Substitutions in a nanobody modelled against a RelE/StbE family toxin

A surface that mixes nonpolar side chains with lysines and exposed backbone poses an awkward chemical problem. A binder gains by covering the nonpolar parts, but it must compensate for the water it strips from the polar groups between them. The site studied here was such a surface, formed by the N-terminal loop, a strand and the neighboring helices of an addiction module toxin of the RelE/StbE family from Nitrososphaerota. The binder was a nanobody (VHH). Nothing was measured: every structure and outcome was a computational prediction.

Target sequence: MAYNIFLTDFAKKQLAKLDKQIAKRITKKLHEISSDPFLYVSKLVGQELYKLRVGDYRVLMTIQQDKLIIIVVEIRHRRNVY

Starting nanobody: QVQLQESGGGLVQAGGSLRLSCTTSGRTSSINAMSWFRQAPGEEREFVGAILWLSPFAYYADSVKGRFTISRDNAKNTFYLQMNSLKTEDTAVYYCAAASNYFMSRFKSGYDYWGQGTQVTVSS

Predicted complex (target, then binder):
Amino acid sequence: MAYNIFLTDFAKKQLAKLDKQIAKRITKKLHEISSDPFLYVSKLVGQELYKLRVGDYRVLMTIQQDKLIIIVVEIRHRRNVY
Amino acid sequence: QVQLQESGGGLVQAGGSLRLSCTTSGRTSSINAMSWFRQAPGEEREFVGAILWLSPFAYYADSVKGRFTISRDNAKNTFYLQMNSLKTEDTAVYYCAAASNYFMSRFKSGYDYWGQGTQVTVSS
């Protein structure tokens, strides 16, 4: 739709290691937000980084609004977001 | 290098069905997603749908949702577009494409490898 989605090599490896049902939920949610990510994400305080909640996971990304690119940099379990 | 070859195009009556195939070869380890695009005469290439390489997740343009299904056969390095309830508006050259950079894209600029296309003609 409006945004292309790029995963860093690190984020791709994390996604590949997740349980298949969880990976599918994250993938479906990334597709859903691609039309307007700012309706779904929250900005991390003091950082140029956004977070998307998917169950017990947080998908961390940067968003290049001028180029319509979402860059997924990391996927964290909520207990490991620290 | 990744090579893509479409097959399965042809003439079909409206309301009918047709299955397109896209066979991949070469260095496929970097592919993130496979997609189908189509181009009617005088039109820009239009996104039809895509499926992720390592996941059964597929997504579609609104115009074909519910009628078209993308699937893959890992053993054959082959992706399919099952087209049901075909309309004359579906008449186009259909292209298979692969993304090795972006994870998901609905734009032709997001795909790095392209087949030569296969003609689908839907008669009334």

Residues were numbered sequentially along each chain, without an antibody numbering scheme. Each step made substitutions in the working design, the best variant up to that point, and was compared with it.

Step 1 was M104I, in CDR3. The methionine had made a backbone-to-backbone hydrogen bond with target I5 and lain against target I5, T27, L30 and H31. Predicted affinity decreased sharply. The variant could not be placed reliably on the target, so its contacts were unknown. Isoleucine is also nonpolar, which suggested a problem of shape: a side chain branched next to the backbone may not fit between strand and helix as flexible methionine did. M104 was kept.

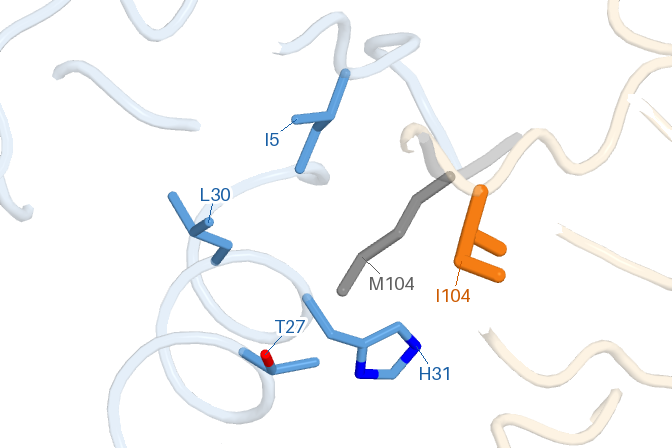
M104I laid onto the earlier design's pose, with the old side chain gray, the new one orange and target I5, T27, L30 and H31 blue. Each close-up shows one of several predicted models, with close polar atoms joined by dashes; only those that persist from model to model count as bonds in the text.

Step 2 combined F57I/Y102N/F107W. In CDR2, F57 had covered target T27, K28 and H31. In CDR3, Y102 had touched target N4, F6 and I69, and F107 had touched target A2. The set was predicted to be very harmful and was dropped. No trustworthy model of the complex emerged. Removing a ring from the helix face was one plausible cause, but the three substitutions could not be separated.

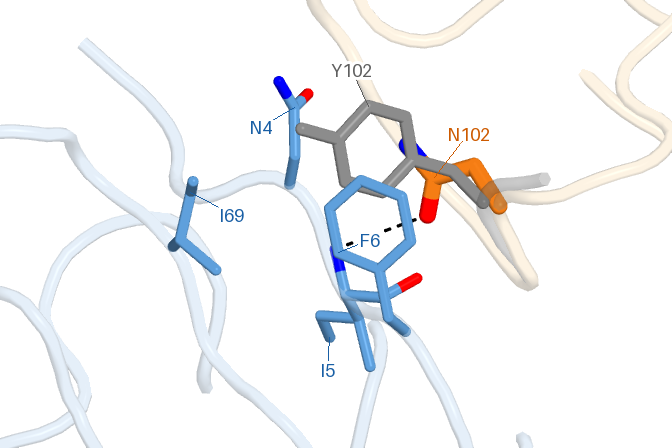
Y102N with target N4, I5, F6 and I69.

Step 3 altered consecutive CDR3 residues with N101P/F103R/M104L. N101 had only grazed target F6. F103, like M104 beside it, had bonded to the backbone of target I5, and its ring had sat among target I5, L7, L15 and T27. The variant was expected to be a much weaker binder, and the starting design stayed. Its binding geometry was uncertain. A charge in largely nonpolar surroundings, a proline constraining the loop and the loss of methionine could each have contributed.

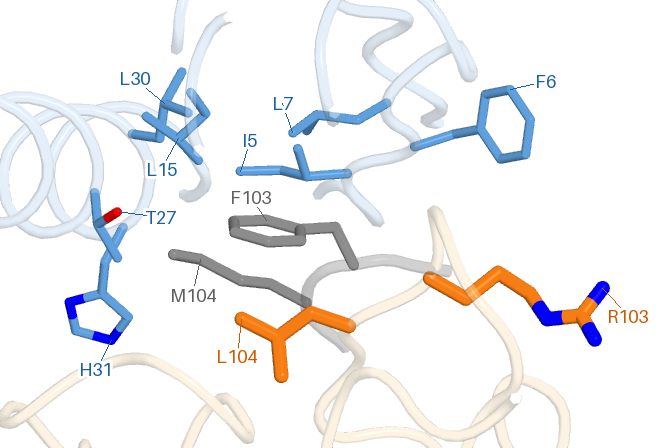
M104L and F103R laid onto the earlier design's pose, with target I5, F6, L7, L15, T27, L30 and H31.

Step 4 was R106N, in CDR3, where the arginine had rested on target M1 and hydrogen-bonded to target H31. Predicted affinity increased, and this became the working design. N106 stayed against target M1 without the bond to H31, and binder M104 now reached M1 too. The hydrogen bond was apparently dispensable, and the loop may have settled more comfortably against the target's N-terminus.

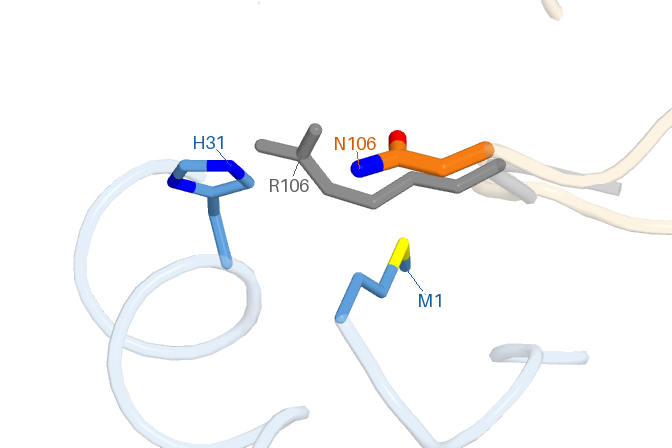
R106N beside target M1 and H31.

Step 5 tried P56Y/Y102I/F103M. P56, in CDR2, had scarcely met target K24, while Y102 had lain on target N4, F6 and I69 and F103 had spanned strand and helices. Together the substitutions were predicted to be harmless but no improvement, and they were not retained. Y56 leaned on target K20, I102 on N4 and F6, and M103 on L7, with its backbone bond to I5 intact. Binder L54 gained a backbone hydrogen bond to target K20, while S55 lost its bonds to the backbone of target A23 and K24, and F107 left target A2. Gains may have offset losses, and at least in this combination methionine could stand in at 103.

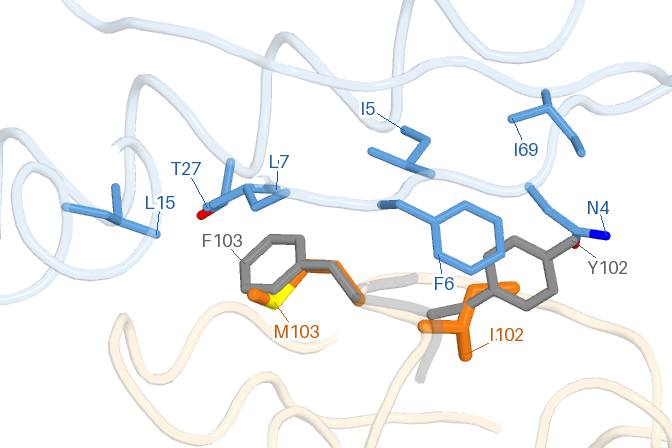
F103M and Y102I with target N4, I5, F6, L7, L15, T27 and I69.

Step 6 made L52I/N106R/F107Y. L52, in CDR2, had contacted target T27, N106 had contacted target M1, and F107 both M1 and A2. The variant was superior by the score, and all three substitutions were carried forward. I52 still met T27, and the returning arginine only brushed A2 and N4. Y107 lay against target A2 and N4 and hydrogen-bonded to the A2 backbone. Binder L54 lost contact with target K12, and S55 its bonds to the A23 and K24 backbone. Tyrosine, a ring with an added polar group, seemed suited to the target's N-terminal loop, although its share of the gain was not isolated.

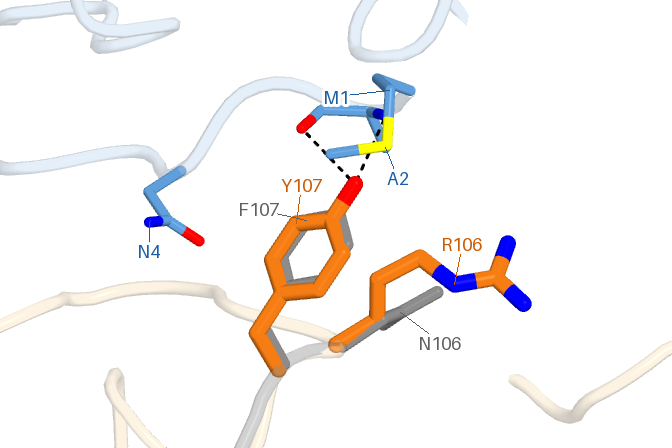
F107Y and N106R near target M1, A2 and N4.

Step 7 was N32Q/F103Q/M104F. N32, in CDR1, had hydrogen-bonded to target K12. F103 and M104 had paired with the backbone of target I5, their side chains reaching toward L15 and L30 respectively. A large decrease in predicted affinity ruled the set out. Modelling gave no dependable placement. Glutamine at 103 probably suited the nonpolar patch poorly, and a rigid ring at 104 may have been too bulky.

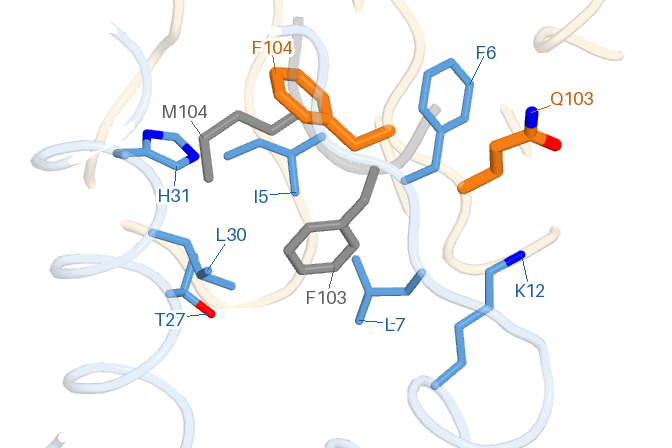
M104F and F103Q among target I5, F6, L7, K12, T27, L30 and H31.

Step 8 changed three polar residues with N32E/S55Y/S105H. N32 had bonded to target K12, S105 in CDR3 to target N4, and S55 in CDR2 to target T27 while touching A23. The variant was far inferior by the score and was set aside. E32 formed a salt bridge with K12, and H105 kept a bond to N4. Y55, however, lay on target K24 without the T27 bond, and binder I52 also lost T27. A large ring at 55 may have pushed CDR2 off its seat on the helix; the new salt bridge did not rescue the combination.

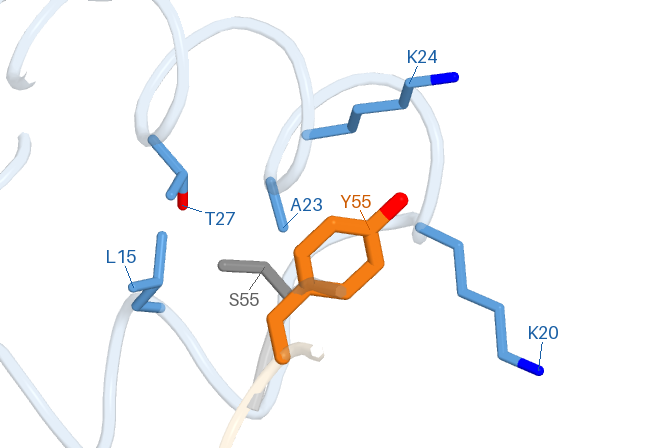
S55Y with target L15, K20, A23, K24 and T27.

Step 9 was F57L alone. The CDR2 phenylalanine had stretched across target K24, T27, K28 and H31. The substitution was predicted to be strongly harmful, so F57 remained. Leucine retained T27, K28 and H31 but no longer reached K24. A broad, flat ring probably covered this helix face, including the nonpolar stems of its lysines, better than a smaller branched side chain could.

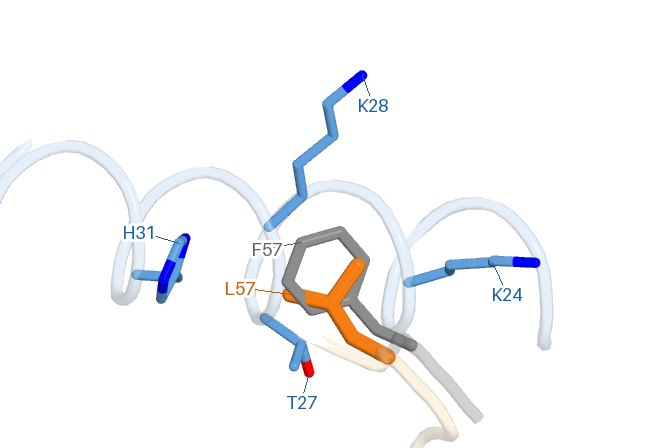
F57L against target K24, T27, K28 and H31.

Step 10 introduced N32Y/L54V/Y107V. N32 had bonded to target K12, L54 in CDR2 had rested on target L15 and A16, and Y107 had engaged target A2 and N4. This was expected to be a far weaker binder and was not kept. Y32 touched K12 without a hydrogen bond, V54 hardly reached L15, and V107 only skimmed N4. Both valines appeared too short to preserve the earlier contacts, though the lost bond at 32 may also have mattered.

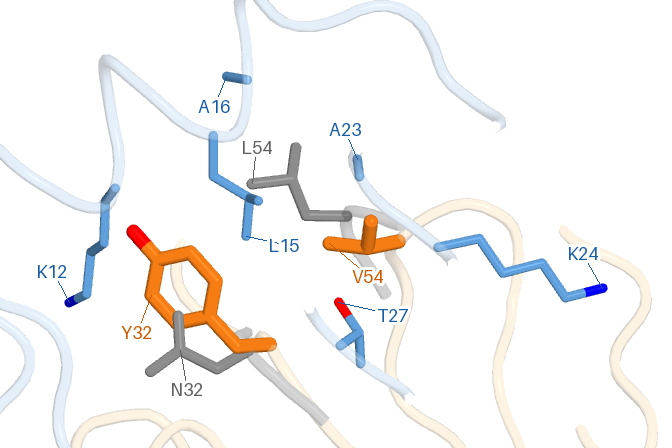
L54V and N32Y with target K12, L15, A16, A23, K24 and T27.

Step 11 tested I52Y/Y102L/Y107I. I52 had touched target T27, Y102 had touched target N4 and F6, and Y107 had bonded to the target A2 backbone. Predicted affinity fell steeply, leaving the working design as it was. Y52 met target H31 instead, L102 kept F6, and I107 contacted target A2, Y3, N4 and L68 without the hydrogen bond. Binder L54 moved from target L15 and A16 to K12, and N32 lost its K12 bond, while P56 and F103 picked up target K24 and F6 respectively. The bulkier residue at 52 may have shifted the loops, trading useful contacts for poorer ones.

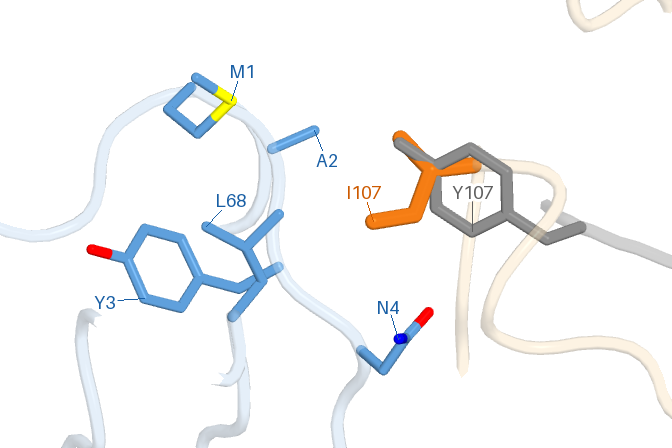
Y107I with target M1, A2, Y3, N4 and L68.

Step 12 paired P56D/Y102T. The proline had made only glancing contact with target K24, and the tyrosine had lain over target N4 and F6. The pair was predicted to be helpful and entered the working design. D56 formed a salt bridge with target K20, and T102 retained F6. Binder S55 gained contact with target K24, and F103 with F6, although framework R72 now sat near the like charge of K20. An acid facing this lysine-rich helix offered a likely explanation, but the threonine could have contributed.

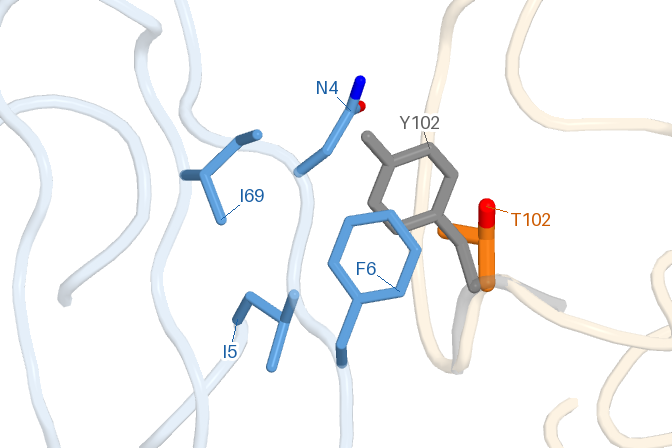
Y102T beside target N4, I5, F6 and I69.

Step 13 was N32M/L54I, at the residues that had bonded to target K12 and covered target L15 and A16. Predicted affinity was essentially unchanged, and neither substitution was adopted. M32 lay against target L7 and K12, and I54 preserved both L15 and A16. Nonpolar contact may have made up for the hydrogen bond, and isoleucine seemed to have the reach that valine lacked.

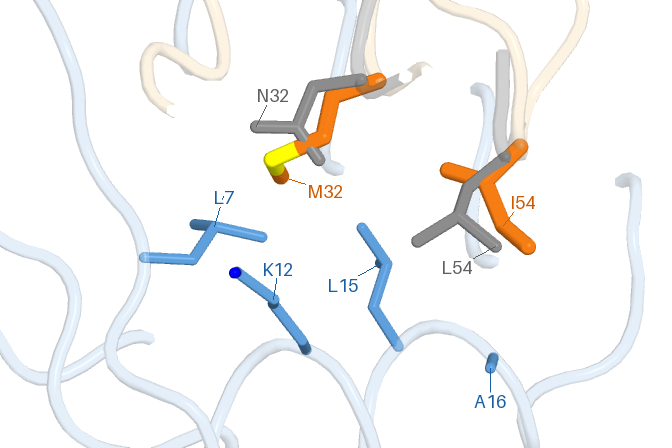
L54I and N32M with target L7, K12, L15 and A16.

Step 14 made S55D/Y59V in CDR2. S55 had sat against target A23 and K24 and bonded to T27, and Y59 had leaned on target H31. By the score the variant was markedly inferior, and it was discarded. D55 touched K24 and T27 and kept the hydrogen bond, and V59 still met H31. Contact with A23 disappeared, binder M104 lost target L30, and R72 was no longer near K20. These modest shifts did not clearly explain so large an effect; partial burial of a charge or thinner cover over H31 was possible.

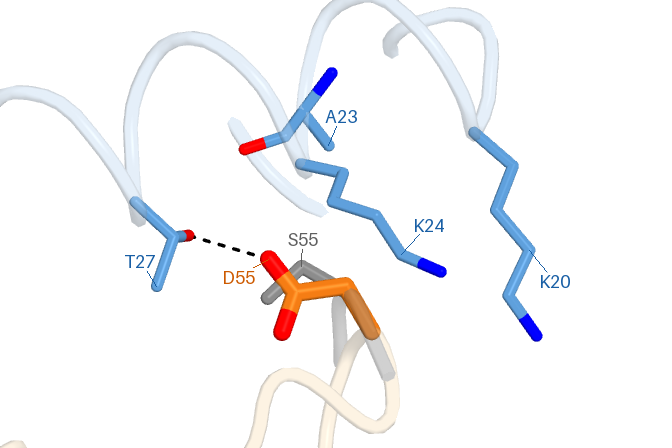
S55D near target K20, A23, K24 and T27.

Step 15 tried D56E/Y59F/R106L. D56 had paired with target K20, Y59 had rested on target H31, and R106 had lightly brushed target A2. The set was predicted to be neutral and was not carried forward. E56 kept the salt bridge, F59 kept H31 and L106 settled on A2. Binder M104 gained target T27, and R72 moved clear of K20. Either acid seemed acceptable at 56, and the hydroxyl at 59 appeared unnecessary.

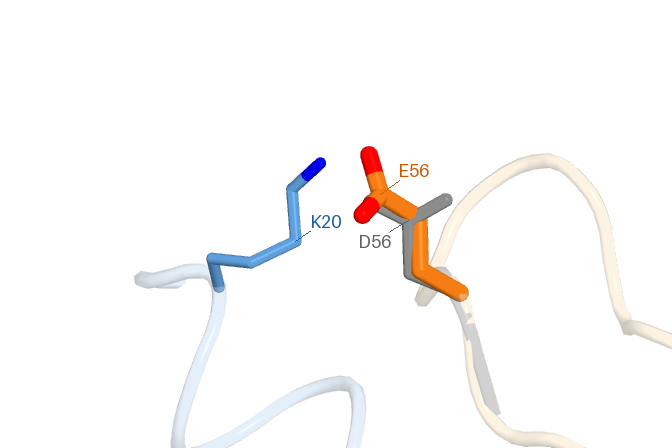
D56E with target K20.

Step 16 was Y107H. The tyrosine had lain against target A2 and hydrogen-bonded to its backbone. The variant was expected to bind about equally well, so Y107 stayed. Histidine preserved the bond but not the packing, while binder S55 and M104 both gained packing against target T27. This suggested that a ring able to donate a hydrogen bond was sufficient here, even a smaller one.

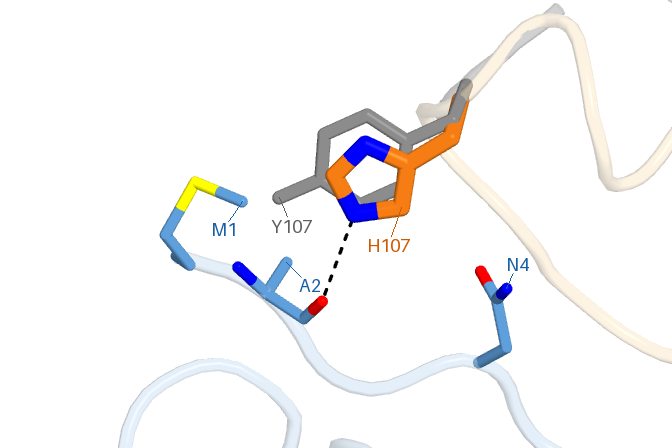
Y107H beside target M1, A2 and N4.

The best design overall was the one from step 12. It differed from the start by L52I/P56D/Y102T/F107Y, was far superior to it by the score, and had a confidently predicted interface.

Final nanobody: QVQLQESGGGLVQAGGSLRLSCTTSGRTSSINAMSWFRQAPGEEREFVGAIIWLSDFAYYADSVKGRFTISRDNAKNTFYLQMNSLKTEDTAVYYCAAASNTFMSRYKSGYDYWGQGTQVTVSS

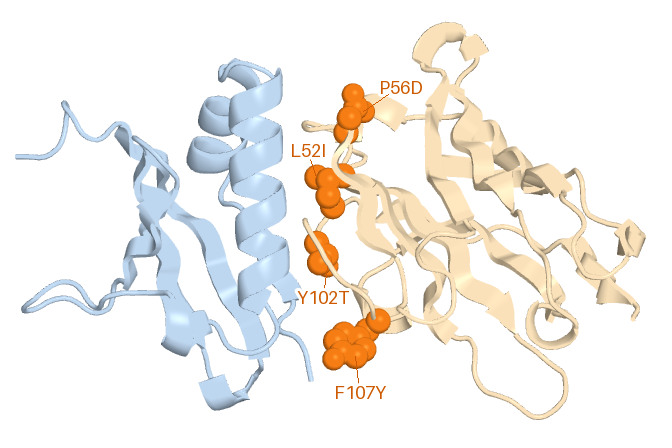
The whole final complex, with the target pale blue, the binder pale orange and the side chains that differ from the start as orange spheres.

Taken together, the predictions favored a binder whose CDR3 paired with the backbone of target I5 and placed nonpolar side chains between strand and helices. That meant methionine at 104 and phenylalanine at 103, where methionine was tolerated in one combination. Along the target helices they favored phenylalanine at 57 and, on the evidence of combined substitutions, leucine or isoleucine at 52 and 54, a small serine at 55, an acid at 56 facing target K20, and an aromatic ring at 59 over target H31. At 107 they favored tyrosine or histidine bonded to the target A2 backbone. Binder positions 32, 102 and 106 accepted more variety.

The clearest things to avoid were isoleucine at 104 and leucine at 57, each predicted to be very harmful alone despite remaining nonpolar. Polar residues at 103, tyrosine at 52 or 55, aspartate at 55, valine at 54 or 59, and aliphatic residues at 107 appeared only in much poorer combinations, so the predictions argued against them with less certainty.